# Swapping side chains on a minibinder for a Hyphomicrobium DUF904 protein

The target is a DUF904 domain-containing protein from Hyphomicrobium.

Target sequence: MLNTQSLEWLMACERLKDEVTAVEKQCESILGRFEHLQREPTAAERDARRQAYLDNRARLRALNSSIEAINARLRARAS

Starting binder: DDDDDDDDDMSLAAMARDLRRNRAKIRRGYADPGQLLRRELRRELRQQLRRRRRRHPTTEEEEEEEEAAYLAEVDALVAAAM

Backbone model:
Amino acid sequence: MLNTQSLEWLMACERLKDEVTAVEKQCESILGRFEHLQREPTAAERDARRQAYLDNRARLRALNSSIEAINARLRARAS
Amino acid sequence: DDDDDDDDDMSLAAMARDLRRNRAKIRRGYADPGQLLRRELRRELRQQLRRRRRRHPTTEEEEEEEEAAYLAEVDALVAAAM
């Protein structure tokens, strides 16, 4: 008999992994923000980049925590 | 003096290294979702078969065939959902 709740959890986990990829791409975009600038970025510009990176890194960690929580539930059911 | 423009919190290179480390850490925690589902459903199937065996004994070969058919159906459902 197929366990519908476990399938729903697996699908939720896959959606979270897709969002992790999207946020990782955003982080890469943020870090490369001034790559083609023909001047040095100002201190304010560097600070804004750092804050944007840290915000997205916090999002990455929250997503990973949700994935780990789902994995823990799945492992508990399998044992 | 103008030596205080050093960004001590996190340089671009440090942020790039931090991103690589976080990405690798996250990937190490990933599990194969189909494998996890198959293990859970195999356990449930074996529990159901043990209960049925008390009322309707079957051969070990029949049990293995039922398990394989069930797991093949599970694989099809997981593939369709992805």
């Amino acid at each position: 008999m197929l366990n519908t709740q476990s399938l729903e959890w697996l699908m939720a986990c896959e959606r979270l992994k897709d969002e992790v990829t999207a946020v990782e791409k955003q982080c890469e975009s943020i870090l490369g923000r001034f790559e083609h600038l023909q001047r040095e970025p100002t201190a304010a510009e560097r600070d804004a980049r750092r804050q944007a990176y840290l915000d997205n890194r916090a999002r990455l960690r929250a997503l990973n925590s949700s994935i780990e929580a789902i994995n823990a539930r799945l492992r508990a059911r399998a044992s | 003096d103008d030596d205080d423009d050093d960004d001590d919190d996190m340089s671009l290179a440090a942020m790039a290294r931090d991103l690589r480390r976080n990405r690798a850490k996250i990937r190490r925690g990933y599990a194969d979702p189909g494998q996890l589902l198959r293990r859970e459903l195999r356990r449930e199937l074996r529990q159901q078969l043990r209960r049925r065996r008390r009322r309707h004994p079957t051969t070990e070969e029949e049990e293995e065939e039922e398990e394989a058919a069930y797991l093949a159906e599970v694989d099809a459902l997981v593939a369709a959902a992805m």

All structures and outcomes here were predicted by computer, and none was measured in an experiment.

## Step 1: R23Y/E40R

Binder R23 formed salt bridges with target E24 and E28, while binder E40 hydrogen-bonded to target S6 and lay against R77. R23Y/E40R likely made the binder much looser than the starting design, which remained the template. No reliable complex emerged. Removing a positive charge beside glutamates and adding one beside an arginine could each have hurt.

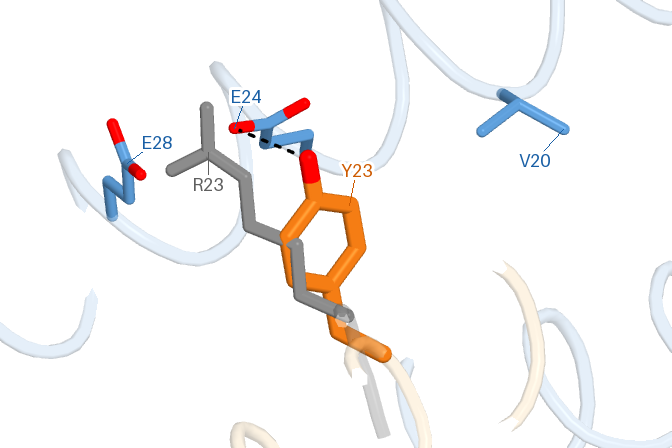
R23Y near target V20, E24 and E28, with the old side chain gray, the new one orange and target residues blue. Each close-up shows one of several predicted models, with close polar atoms joined by dashes; only those that persist from model to model count as bonds in the text.

## Step 2: I26V/M82V

Binder I26 rested against target V20, L60 and N64, and binder M82 against target E14. The variant's predicted affinity was lower than the template's. Its placement on the target was uncertain, so the contacts could not explain the drop.

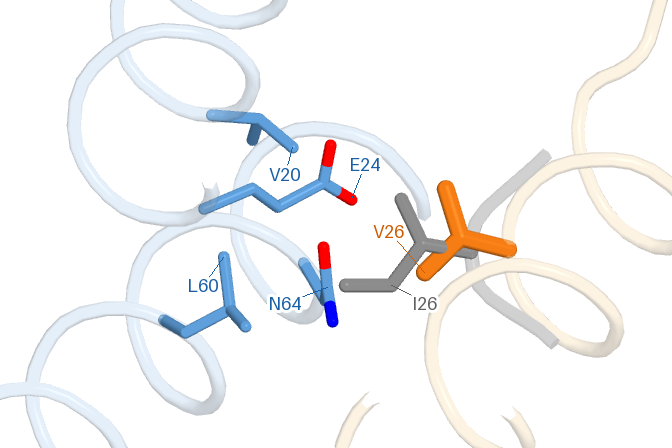
I26V near target V20, E24, L60 and N64.

## Step 3: M10F/E44K

Binder M10 only grazed target R50, Y53, L54 and R57, and binder E44 hydrogen-bonded to target N3. In the prediction, this pair underperformed the template. Without a dependable pose, neither the rigid ring nor the reversed charge could be singled out.

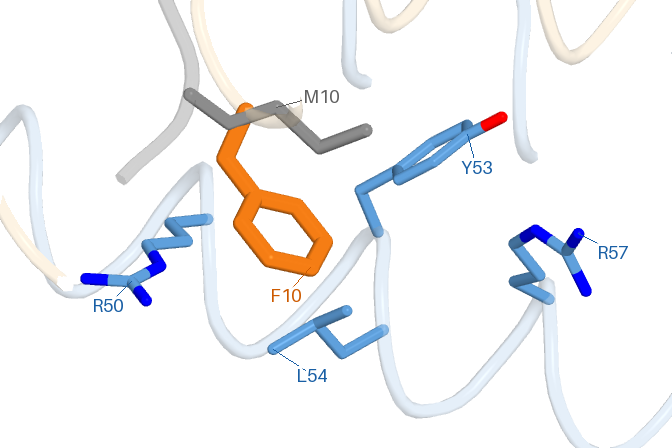
M10F near target R50, Y53, L54 and R57.

## Step 4: R23F/E40K

These swaps again replaced binder R23, the partner of target E24 and E28, and binder E40, next to target S6 and R77. They likely loosened binding greatly relative to the template. The pose was unresolved, and the resemblance to step 1 suggested that an aromatic at 23, a positive charge at 40, or both suited this surface poorly.

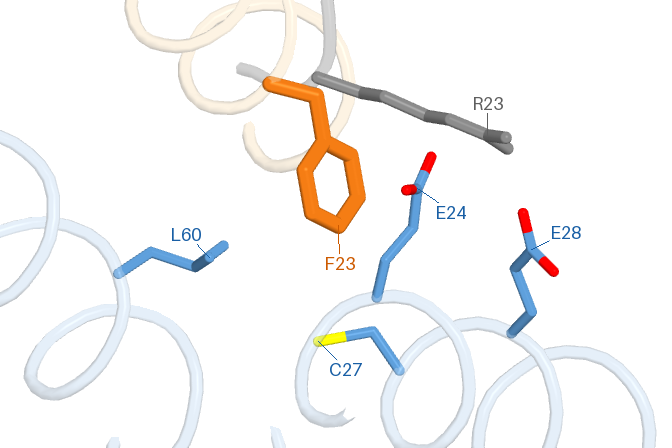
R23F near target E24, C27, E28 and L60.

## Step 5: L12D/P33N

Binder L12 leaned on target L31 and R49, while binder P33 just brushed target L10. Predicted affinity was far higher, and this variant became the template.

The binder settled into a different pose. Its D12 made a salt bridge with target R49 and touched F34, and its N33 hydrogen-bonded to target N71. Binder M15 moved onto target F34, and binder L19 onto target I30 and L31. Pairing an acid with an arginine plausibly helped, as did removing a proline, which lacks the backbone NH that helices use for hydrogen bonding. The two effects could not be separated.

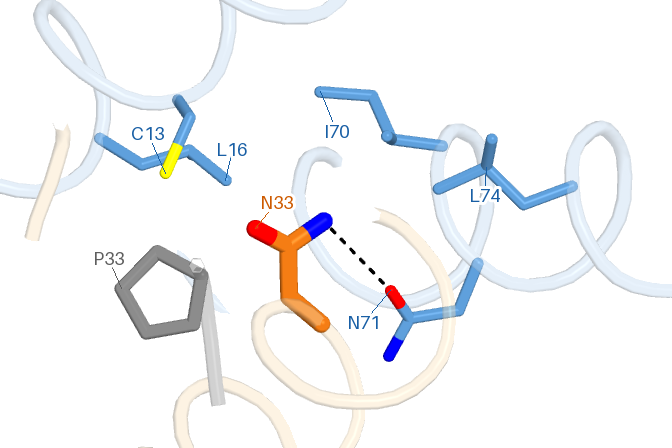
P33N near target C13, L16, I70, N71 and L74, with the old binder laid onto the new pose.

## Step 6: D12R/Y30D

Binder D12 paired with target R49 and touched F34, and binder Y30 covered target L16, K17 and V20. The computed result fell far short of the template, with no trustworthy pose. Arginine could have repelled target R49, and aspartate would have put a charge where a ring had covered largely nonpolar surface.

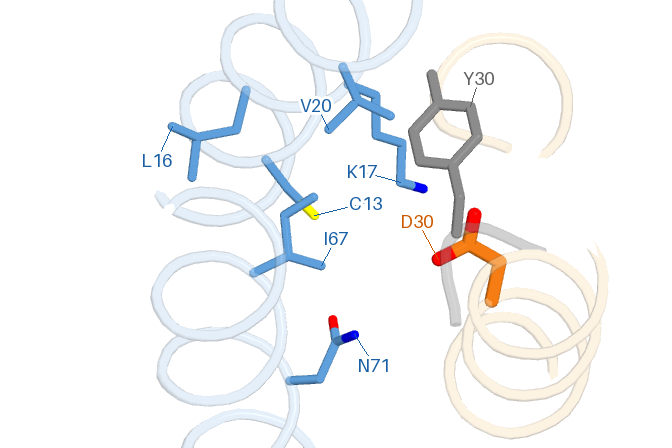
Y30D near target C13, L16, K17, V20, I67 and N71.

## Step 7: Y30F/N33P

This step took the hydroxyl off binder Y30, which lay on target L16, K17 and V20, and restored proline in place of N33, the partner of target N71. The pair likely made the binder much looser than the template.

Binder F30 kept the ring's contacts and added target I67, but P33 lost the hydrogen bond. The pose shifted, taking binder D12 and M15 off target F34. Proline was the more natural suspect, though the missing hydroxyl could also have mattered.

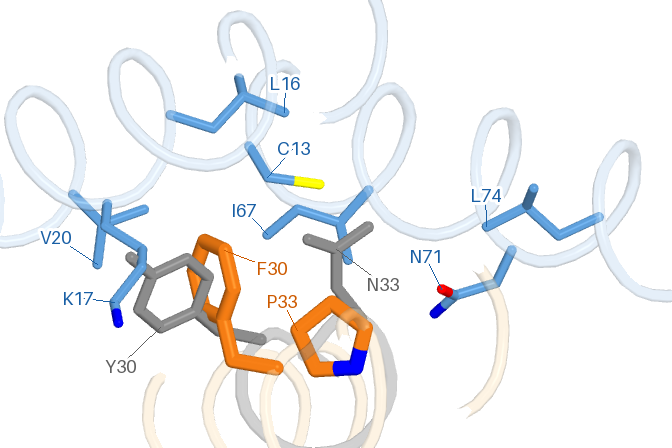
Y30F and N33P near target L16, K17, V20, I67 and N71.

## Step 8: I26N/A81Y

Binder I26 now sat among target V20, L60, L63, N64 and I67, and binder A81 touched target C13. The variant's modelled affinity was far below the template's.

Binder N26 traded that packing for a hydrogen bond to target E24. Binder Y81 spread over target L10, C13 and E14, with a backbone hydrogen bond to K17. These additions apparently did not repay leaving a greasy patch, although the bulky tyrosine may itself have disturbed the fit.

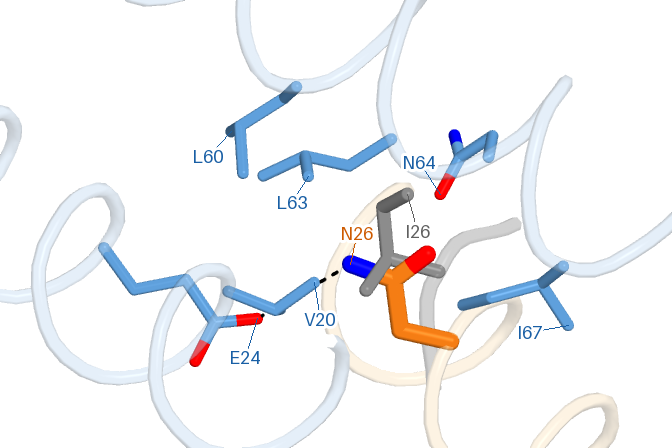
I26N near target V20, E24, L60, L63, N64 and I67.

## Step 9: I26R/E40K

Binder I26 filled the patch around target L60 and L63, while binder E40 lay on target L74 and formed a salt bridge with R77. In the prediction, these swaps badly underperformed the template. No convincing complex formed, perhaps because one charge landed among nonpolar residues and the other faced a like charge.

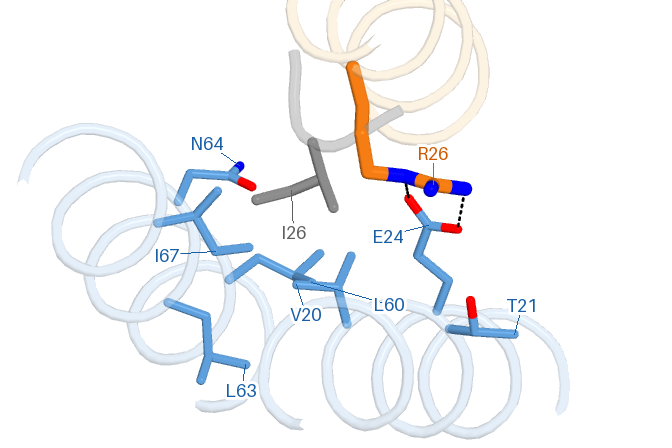
I26R near target V20, L60, L63, N64 and I67.

## Step 10: N33L/E40Q

Binder N33 hydrogen-bonded to target N71, and binder E40 paired with target R77. N33L/E40Q likely left binding neither tighter nor looser, and the template stayed.

Binder L33 found target C13, and Q40 kept target L74 without the salt bridge. Neither polar link looked indispensable. Avoiding proline at 33 and positive charge at 40 may have mattered more.

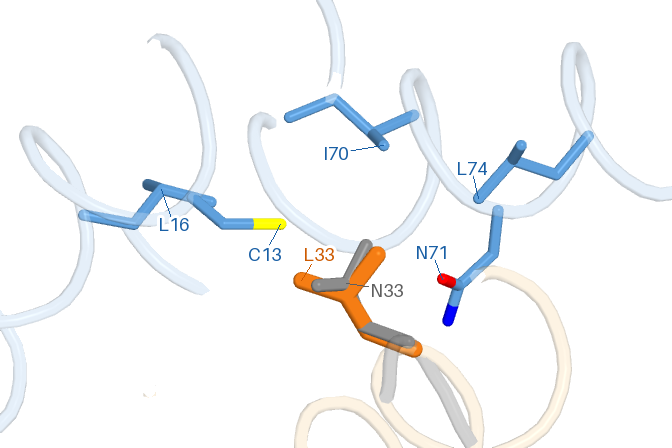
N33L near target C13, L16, I70, N71 and L74.

## Step 11: D4W/D5Q

Binder D4 had no lasting contact with the target, while D5 made a salt bridge with target R50. Predicted affinity was similar, so the template was unchanged. Neither new side chain engaged the target consistently, suggesting that this acidic end contributed little.

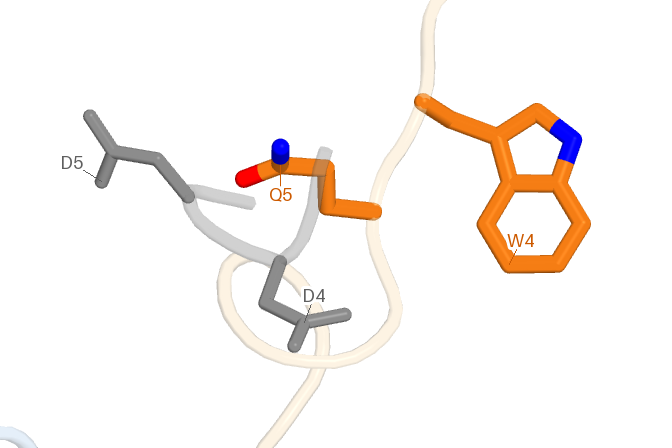
D5Q and D4W, with the old binder laid onto the new pose and no target residue close enough to draw.

## Step 12: E44V/Q48A

Binder E44 hydrogen-bonded to target N3, and binder Q48 to the backbone of target M1. This pair outperformed the template in the prediction and replaced it.

Binder V44 only skimmed target N3 and S6, but A48 nestled against target M1, as did binder L45 and Y70. Smaller, nonpolar side chains may have let that methionine settle in, outweighing the lost hydrogen bonds.

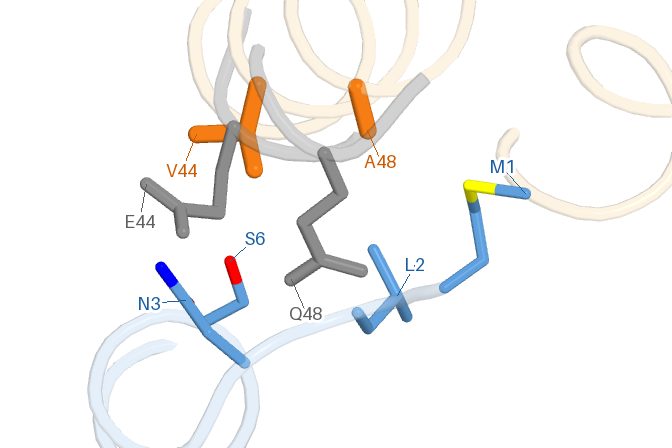
E44V and Q48A near target M1, L2, N3 and S6.

## Step 13: I26V/M82Q

Binder I26 contacted target V20, L60, L63, N64 and I67, while binder M82 was only marginally near target C13 and K17. The swaps likely left binding about as tight, and the template stood.

Binder V26 held target L60, L63 and N64, and Q82 remained peripheral. Valine seemed adequate here, so the drop in step 2 may have reflected V82 or the earlier template.

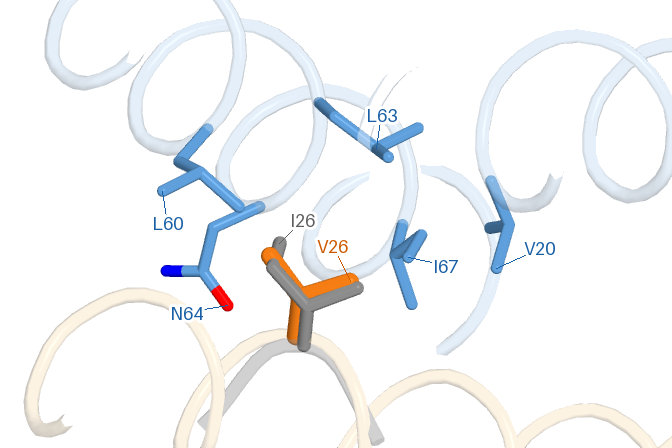
I26V near target V20, L60, L63, N64 and I67.

## Step 14: M15L/K25A

Binder M15 lay against target F34 and Y53, and binder K25 against target N64. Expected affinity was close to that of the template, which was kept. Binder L15 reached both aromatic rings, while A25 nearly lost touch with the target. Leucine apparently did methionine's job, and the lysine seemed dispensable.

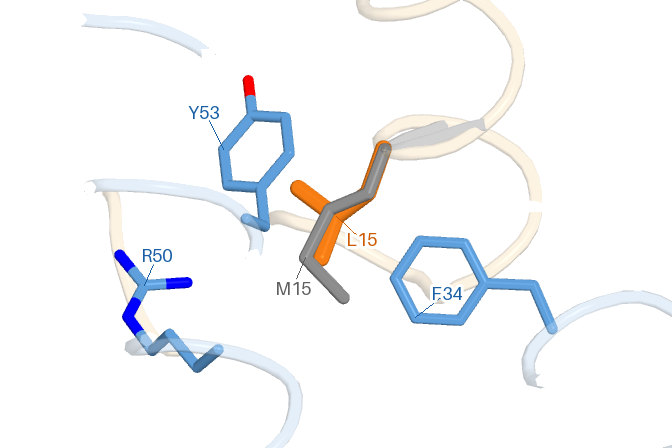
M15L near target F34, R50 and Y53.

## Step 15: I26V/E63A

Binder I26 again occupied the patch around target L60 and L63, whereas binder E63 made no consistent target contact. The computed result beat the template, and both swaps were carried forward.

Binder V26 kept target L60, L63 and N64, and A63 stayed clear of the target, so the contacts did not explain the gain. Since I26V had brought no improvement in other pairings, E63A may have helped indirectly, perhaps by steadying its helix, but it was never tried alone.

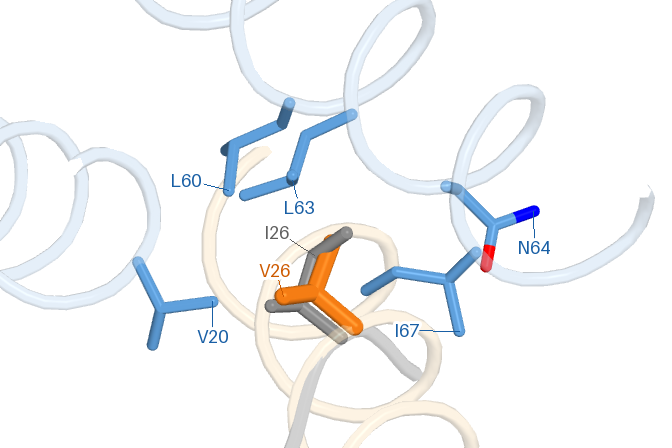
I26V beside target V20, L60, L63, N64 and I67.

## Step 16: L41E/R43E

Binder L41 rested on target S6 and L10, and binder R43 sat close to the like charge of target R77. L41E/R43E likely made the binder far looser than the template.

Binder E41 touched target L2 and L10 and formed a salt bridge with R77, while E43 had no stable partner. The pose shifted, and binder L19 lost target I30 and N56. Replacing a packed leucine with a charge may have cost more than the improved charge pairing returned.

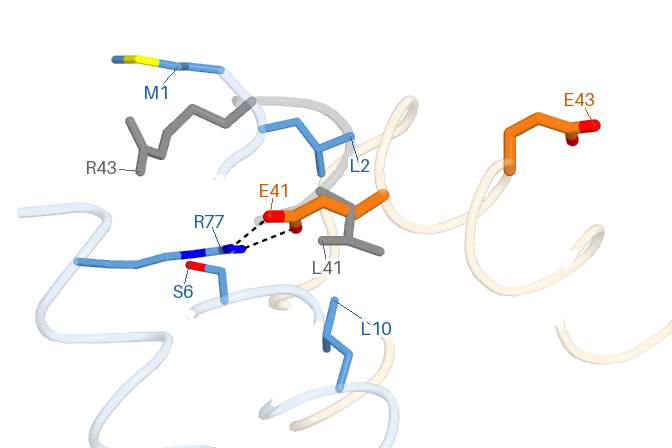
L41E and R43E near target M1, L2, S6, L10 and R77.

## Step 17: L36I/A48L

Binder L36 lay along target N71, L74 and R75, and binder A48 against target M1. The variant's predicted affinity was lower than the template's.

Both new side chains kept those partners, but binder E40 lost target L74 and R77. Isoleucine's branching near the backbone, or the added bulk at 48, may have nudged the helix out of its fit.

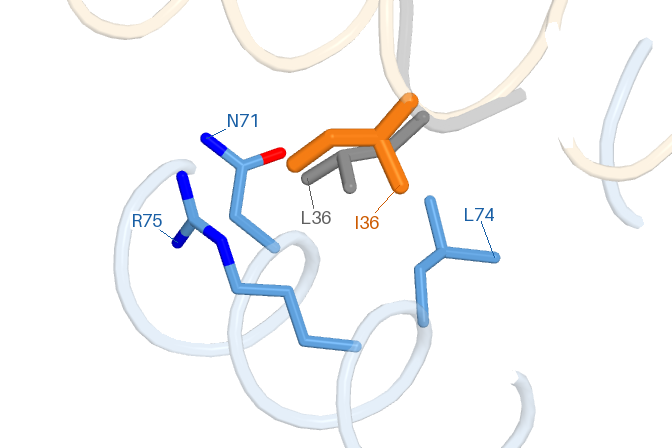
L36I near target N71, L74 and R75.

## Step 18: L19G/D32E

Binder L19 nestled among target I30, L31, Y53, N56 and R57, and binder D32 formed a salt bridge with target R75. In the prediction, the pair roughly matched the template and was not adopted.

Binder E32 kept the salt bridge, while G19 made only a backbone hydrogen bond to target Y53. Binder M15 moved from target F34 to L31 and R50, and binder D18 paired with target R57. That rearrangement may have compensated for the missing leucine.

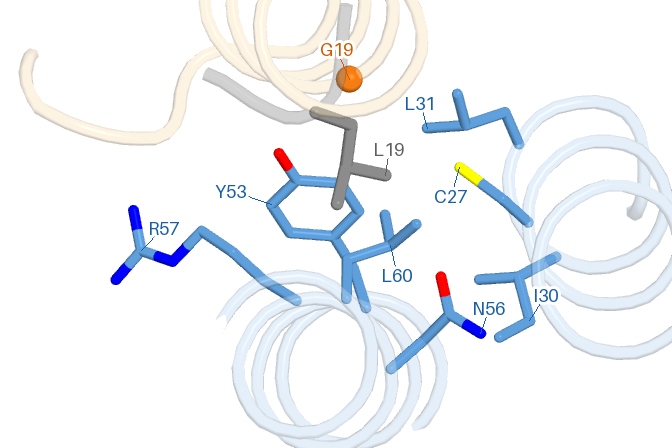
L19G near target I30, L31, Y53, N56 and R57.

## The design with L12D/I26V/P33N/E44V/Q48A/E63A

The best design overall came from step 15 and included the swaps from steps 5 and 12. It was predicted to bind far better than the start, with a confidently modelled interface.

Final binder: DDDDDDDDDMSDAAMARDLRRNRAKVRRGYADNGQLLRRELRRVLRQALRRRRRRHPTTEEEAEEEEAAYLAEVDALVAAAM

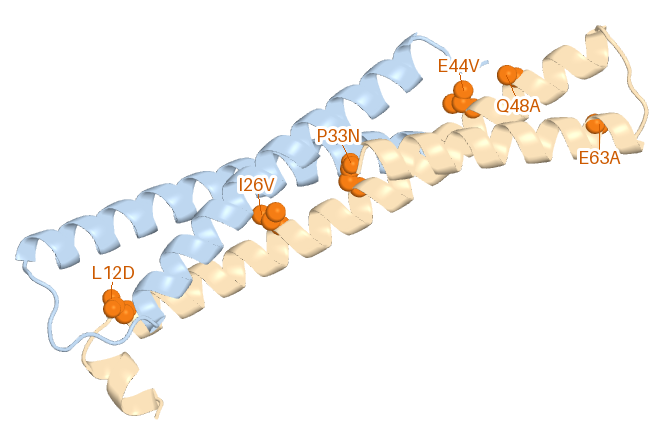
The whole final complex, with the target pale blue, the binder pale orange and side chains that differ from the start as orange spheres.

## What this target wants

Because swaps came in pairs, these preferences are inferences. The predictions favored a long binder helix with nonpolar side chains along its contact face: methionine or leucine at 15 against target F34 and Y53, valine or isoleucine at 26 against target L60 and L63, and tyrosine at 30 over target L16, K17 and V20. They also favored keeping binder leucines at 36, by target L74, and 41, by target L10. Small nonpolar residues at 44 and 48 suited the target's N-terminal end. Binder L19 packed extensively but appeared replaceable.

Around that face, the predictions favored aspartate at binder position 12 for target R49, arginine at 23 near target E24, and an acid at 32 for target R75. Position 33 accepted asparagine or leucine, and position 40 glutamate or glutamine.

Designs fared poorly in the predictions when they carried proline at binder position 33, positive charge at 12 or 40, an aromatic at 23, a polar or charged residue at 26, or an acid at 30 or 41. New hydrogen bonds and salt bridges did not reliably make up for lost nonpolar packing.